# A minibinder against a PadR N-terminal domain

The surface covered by this binder is a helical patch of nonpolar and aromatic side chains, bordered by charged residues, strands and a loop. It belongs to a PadR-type transcription regulator from Balneolaceae, annotated as a PadR N-terminal domain-containing protein. The binder is a helical miniprotein of 71 residues. All structures and outcomes here are computed, and none rests on a measured affinity.

Target sequence: MKLLTRTEEFILLAVWKLRDDAYSIPIQEKLNEITDKDWSLGGIYMPLERLEKRGFLKSQLSDSTPERGGRQKRIYSLTPSGKEALHHAYEVQQAIWQGVPQLLFGGN

Starting binder: SLKAKVKKLSKKNLRRFKKLMRLLYNFGGPSSSEFSSIFGDDVDESTVEEFFELADEFFKDGGNNLEELLN

The two are predicted to dock like this:
């Protein structure tokens, strides 16, 4: 299993955190909030496209709302493979960080 | 200005950019098939970057008056 890039991992998690609201603008806003950085739409949309093609994400248009006459949004969600890839990335992260906080960030 | 940058696009790229912007504005972005229709099966990354830089500028400016930008 190939390891997710940092960008891919962040996007999958942002999608999961957003639930029913996971489209381009909220994803960008979530990433900016979490990382305290200014993500571009291009920096988000190209990984979204690649992750969907790889089968880690799927997307569909949301149902329209009556009060707006059919404003739909393309909502992303994780697939089972996307969840598995996140789980693997989490396990690798746990292994890499084992023992590090006490020694590197120690309280002096 | 953003409008001046959009006016510099070729006729072909302006048509492609308009399609992208309407999908972003109305639907939050293209489907995978719509993305391929706009940018090709072999993703033209430089054009993708250019179009999304323009889009990002539009939405950072408040995302108003899409037709003014495109016309």

At the start, binder Phe27 lies against target Leu61 and pairs its backbone with that of target Arg74. The binder's Pro30, Phe35 and Phe52 gather around target Tyr45, while its helix 4 runs past target Leu41 and Met46. Each step modifies the current lead, meaning the best design so far.

## Helix 2 and the adjoining loop

Step 1 makes the replacement L24P in binder helix 2, where Leu24 only grazes target Tyr45. Predicted binding is weaker, and the variant cannot be placed reliably on the target. Since the leucine makes so little contact, its side chain probably supports the binder's own structure. Proline removes that bulk and may also distort the helix.

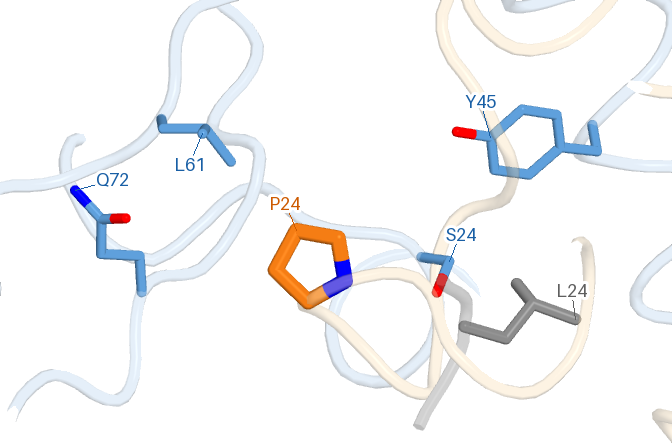
L24P is overlaid on the earlier pose near target Ser24, Tyr45, Leu61 and Gln72, with the old side chain gray, the new one orange and target residues blue. The close-ups each come from a single predicted structure, whose polar contacts are dashed; the text goes by what most predictions agree on, which may be fewer bonds.

Step 2 combines L24Y, G28K and F52M. Besides Leu24, this alters binder Gly28, a loop residue whose backbone hydrogen-bonds to target Ser24, and binder Phe52, which covers target Leu41, Gly42 and Tyr45. The combination is computed to be unfavorable. No dependable pose emerges. Crowding of the loop and loss of the Phe52 ring are both plausible causes, but they cannot be separated.

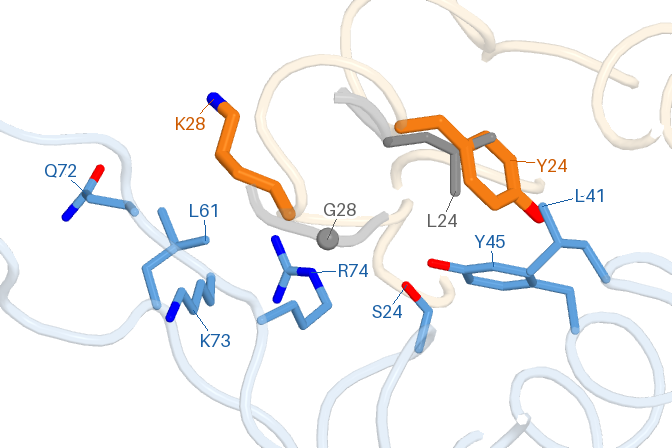
G28K and L24Y are shown with target residues including Ser24, Tyr45 and Arg74.

Step 3 changes only the loop glycine that bonds to target Ser24, with G28L. This is predicted to be very harmful, and the binder's position becomes uncertain. The loop may lack room for a side chain here, or may need a backbone conformation that glycine adopts most easily.

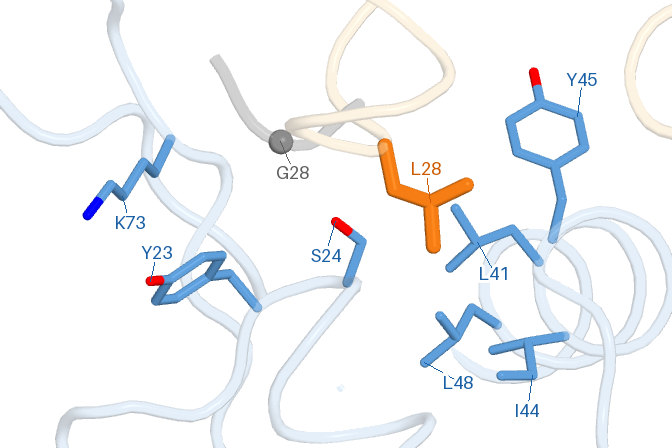
G28L appears among target residues including Ser24, Leu41, Ile44 and Tyr45.

In step 4, G28A adds just a methyl group at the same contact with target Ser24. Predicted binding is much weaker, again without a reliable pose. That alanine fares about as poorly as leucine suggests a need for glycine itself.

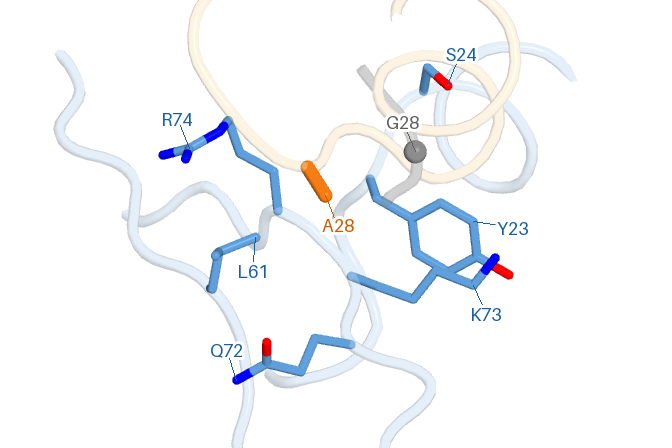
G28A is overlaid on the earlier pose near target Tyr23, Ser24, Leu61 and Arg74.

## The interface rim and the approach to target Tyr45

Step 5 makes K60R in binder helix 4, where Lys60 has no lasting contact with the target. The replacement is predicted to be harmless but brings no gain, so it is not kept. Binder Arg60 forms a salt bridge with target Asp38, and binder Ser31 meets target Arg74. An ion pair at the rim competes with water, which may be why it adds so little.

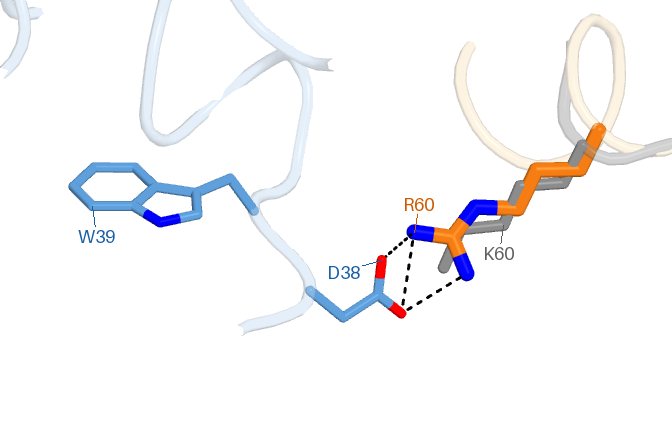
K60R is shown beside target Asp38 and Trp39.

Step 6, L24A, shortens the binder leucine that brushes target Tyr45. The change is computed to be unfavorable and leaves no trustworthy pose. Alanine suits helices, so helix breaking alone is unlikely to explain this position's sensitivity. A long side chain seems to matter.

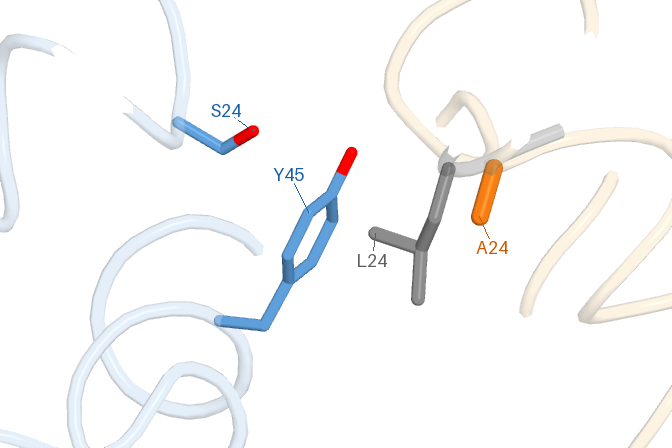
L24A is shown with target Ser24 and Tyr45.

Step 7 brings together L24R, P30V and A55F. Binder Leu24 and Ala55 lightly touch target Tyr45 and Leu41, respectively, while Pro30 in the binder loop rests on target Tyr45 and makes a backbone hydrogen bond to it. Predicted binding is about the same, and the starting design remains the current lead.

The pose shifts, however. Binder Arg24 contacts target Tyr45 and forms a salt bridge with target Glu49, binder Val30 meets that same glutamate, and binder Phe55 covers target Gly42 and Tyr45. New salt bridges reach target Arg50 and Arg74, while the bond from binder Gly28 to target Ser24 and some packing are lost. Gains and losses appear to cancel.

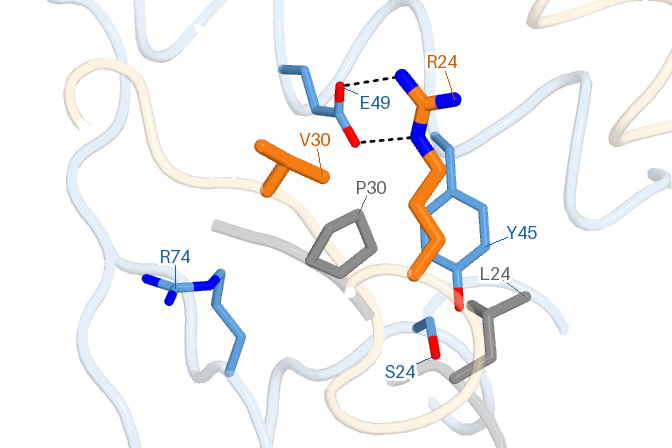
P30V and L24R are shown with target Ser24, Tyr45, Glu49 and Arg74.

Step 8 makes G29F in the binder loop, where Gly29 has only glancing contact with target Tyr45 and Arg74. Predicted binding is much stronger, and this variant becomes the current lead. The new ring nestles among target Ser24, Leu41, Ile44, Tyr45, Leu48 and Tyr76. It probably fills a largely hydrophobic pocket that glycine leaves empty, shielding nonpolar surface from water. Adjacent glycines can thus play very different roles.

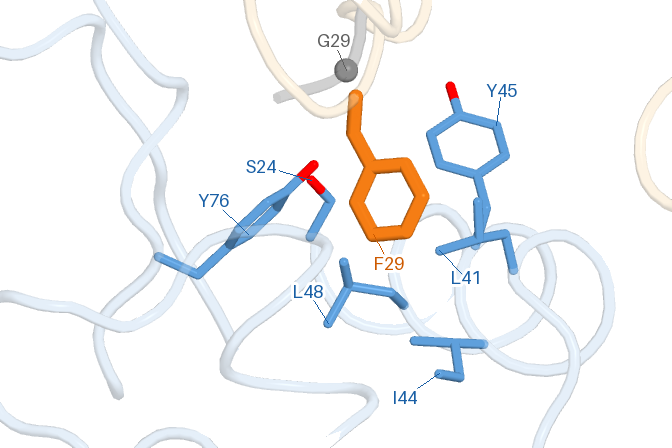
G29F is shown among target Ser24, Leu41, Ile44, Tyr45, Leu48 and Tyr76.

## The target loop and the pocket beside it

Step 9 introduces N26W, F27Q and D56E. At the end of binder helix 2, Asn26 skims target Arg71, Gln72 and Lys73. Binder Phe27 contacts target Leu61 and Gln72 and pairs with the backbone of target Arg74. In helix 4, binder Asp56 lies against target Ser40 and Leu41, hydrogen-bonding to target Gln28 and the Leu41 backbone. The set is predicted to be helpful, and all three replacements are carried forward.

Binder Trp26 lies across target Gly70 and Arg71 and adds a hydrogen bond between its backbone and that of target Gln72. Binder Gln27 and Glu56 preserve their predecessors' hydrogen bonds, and binder Glu34 gains a salt bridge with target Arg74. A broad indole against a glycine-rich loop is a plausible source of the gain, although no variant isolates it.

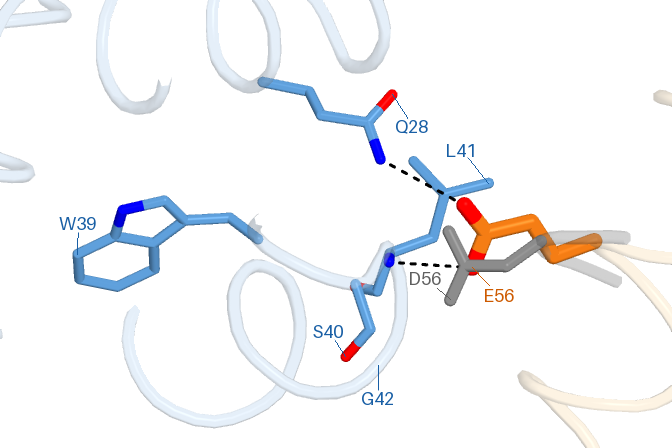
D56E is shown with target Gln28, Trp39, Ser40, Leu41 and Gly42.

Step 10 applies W26F, F29N and F52K to the binder rings that sit on the target loop, in the pocket, and over target Leu41, Gly42 and Tyr45, respectively. The result is computed to be strongly unfavorable, with no settled pose. Putting an amide and a charge against nonpolar surface is probably costly, though each replacement's share is unknown.

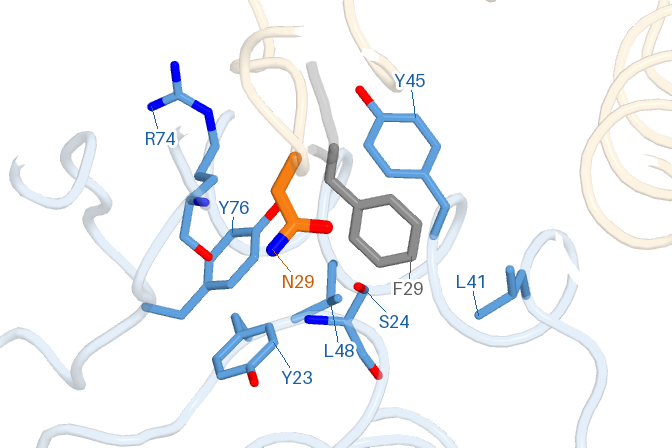
F29N is overlaid on the earlier pose among target Ser24, Leu41, Tyr45, Leu48 and Tyr76.

Step 11 consists of Y25F, S31V and F59Y. Binder Tyr25 leans on target Arg71 and makes a backbone hydrogen bond to it. Binder Ser31 grazes target Tyr45, Glu52 and Arg74, and binder Phe59 just reaches target Arg71. Together these are predicted to be very harmful. The binder cannot be placed with confidence, and the earlier contacts do not explain why such modest changes cost so much.

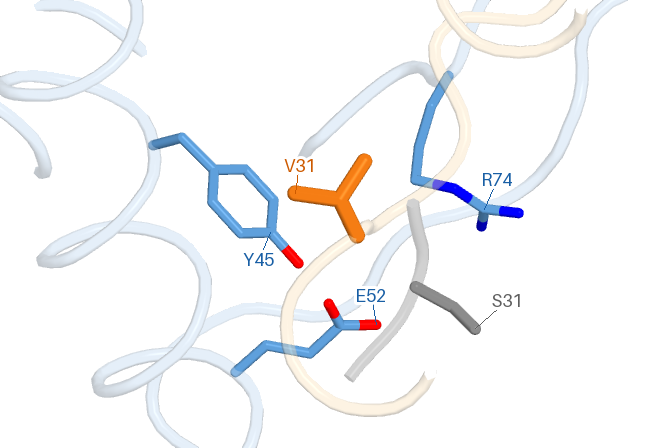
S31V is overlaid on the earlier pose near target Tyr45, Glu52 and Arg74.

In step 12, F29E, S31D and E34I alter the binder's pocket-filling ring, its serine near target Glu52, and its salt bridge to target Arg74. Predicted binding is far weaker, and no reliable pose is found. Possible causes include burying a carboxylate in a hydrophobic pocket, placing another near a target glutamate, and losing the ion pair.

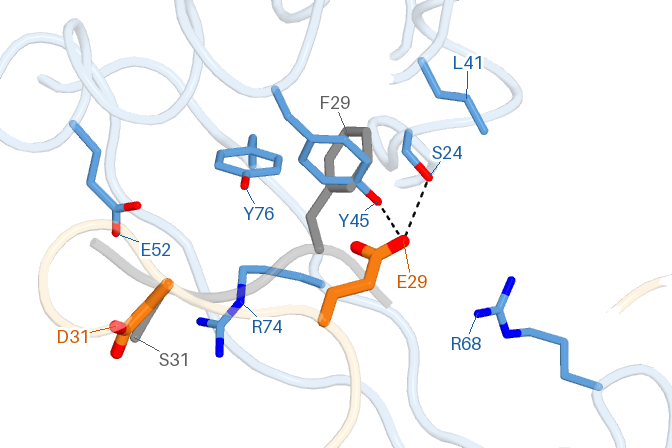
F29E and S31D are shown with target residues including Leu41, Tyr45, Glu52 and Arg74.

## Along the target helix from Leu41 to Arg50

Step 13 makes L20F and L23K in binder helix 2 and E49I in helix 4. None of the old residues contacts the target consistently. The combination is computed to be favorable and becomes the current lead.

Of the new binder residues, only Ile49 makes steady contact, settling on target Gly42. Glycine leaves the helix surface open, which may suit a branched nonpolar partner. Elsewhere, binder Val48 gains contact with target Tyr45, binder Gln27 trades its backbone bond with target Arg74 for a hydrogen bond to target Gln72, and binder Glu56 loses its bond to target Gln28. Binder Phe20 and Lys23 could act through the fold, so Ile49 cannot take sole credit.

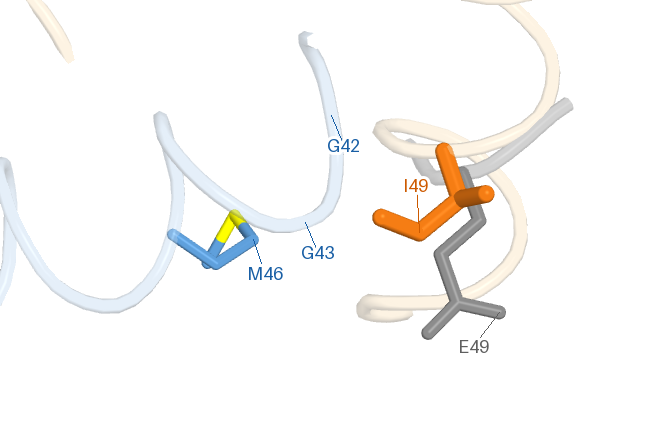
E49I is shown with target Gly42, Gly43 and Met46.

Step 14 combines Y25N, F35I and E56D. Binder Tyr25 rests on target Arg71, binder Phe35 in helix 3 spans target Tyr45, Met46 and Glu49, and binder Glu56 touches target Leu41. Predicted binding is much weaker.

Binder Asn25 keeps the backbone hydrogen bond but loses the packing, binder Ile35 scarcely reaches target Tyr45, and binder Trp26 loses contacts with target Gly70 and Gln72. Binder Asp56 regains hydrogen bonds to target Gln28 and the Leu41 backbone. Aspartate also occupies this position in earlier leads, so the lost aromatic packing is the likelier cause.

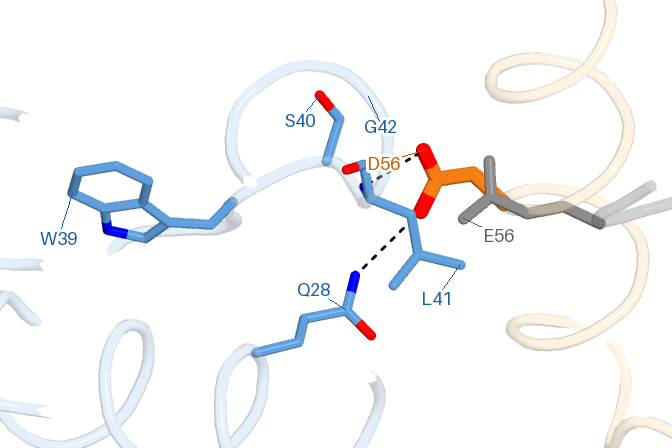
E56D is shown with target Gln28, Trp39, Ser40, Leu41 and Gly42.

Step 15, P30I, replaces the binder proline that sits on target Tyr45 and hydrogen-bonds to it through the backbone. This is predicted to be very harmful, and the pose becomes uncertain. Proline probably shapes the loop so that binder Phe29 can enter the pocket. Valine is tolerated here in step 7, but alongside other replacements, in a shifted pose and without Phe29.

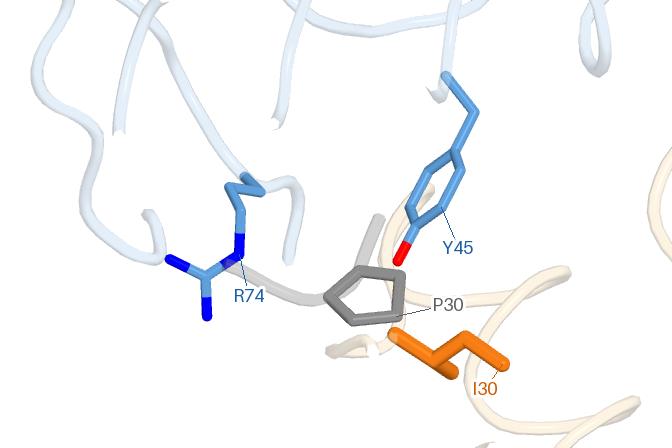
P30I is overlaid on the earlier pose beside target Tyr45 and Arg74.

Step 16 makes F39W in binder helix 3 and E45N and F59V in helix 4. Binder Phe39 and Phe59 brush target Tyr45 and Arg71, respectively, while binder Glu45 lies on target Met46 and forms a salt bridge with target Arg50. The set is computed to be unfavorable.

Binder Trp39 now packs against target Tyr45, but binder Asn45 keeps only the methionine contact and binder Val59 has no steady partner. Binder Phe35 also leaves target Met46, and binder Tyr25 loses its hydrogen bond to target Arg71. These losses may outweigh the added packing.

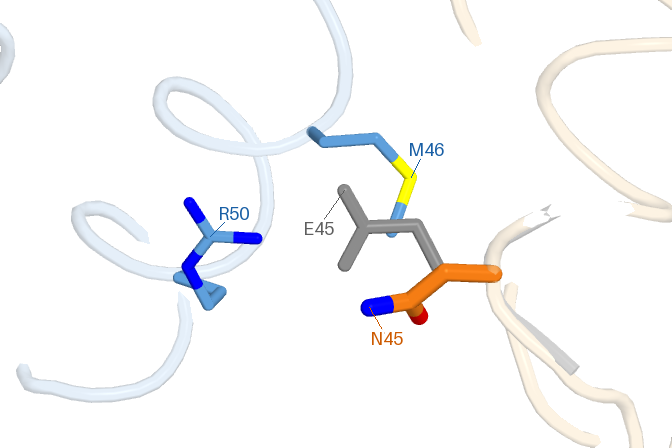
E45N is shown with target Met46 and Arg50.

## The whole interface

The best design comes from step 13 and carries L20F, L23K, N26W, F27Q, G29F, E49I and D56E. Its predicted binding is much stronger than that of the starting binder, and its interface is modelled with confidence.

Final binder: SLKAKVKKLSKKNLRRFKKFMRKLYWQGFPSSSEFSSIFGDDVDESTVIEFFELAEEFFKDGGNNLEELLN

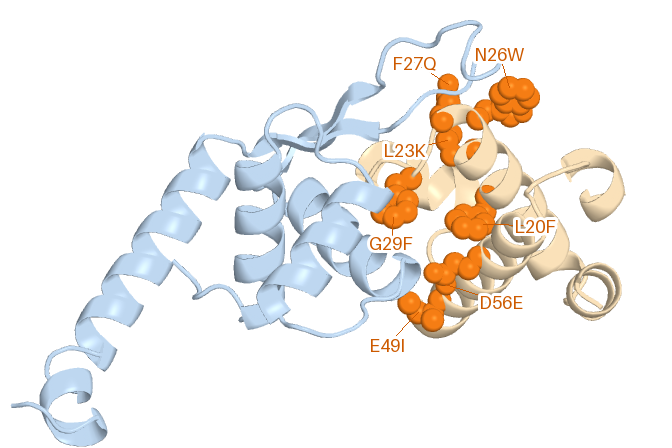
The final complex is shown with the target pale blue, the binder pale orange and side chains that differ from the start as orange spheres.

The predictions most clearly favor a binder loop of Gly28, Phe29 and Pro30. Its aromatic ring occupies the pocket lined by target Leu41, Tyr45, Leu48 and Tyr76, and its glycine and proline probably set the shape. Single replacements support each of these choices.

Evidence for the other contacts comes from modelled poses and combined replacements, and is less certain. It favors aromatic side chains at binder positions 25 and 26 against the target loop around Arg71, and nonpolar cover of the target helix by binder Phe35, Val48, Ile49 and Phe52. At the edges, binder Glu34 and Glu45 supply acidic partners for target Arg74 and Arg50.

On the binder, the predictions argue against adding a side chain at position 28, putting polar or charged groups at 29 or 52, exchanging Pro30 for isoleucine, and reducing Leu24 to alanine or proline. They favor filling the hydrophobic pocket far more than adding a salt bridge at the rim.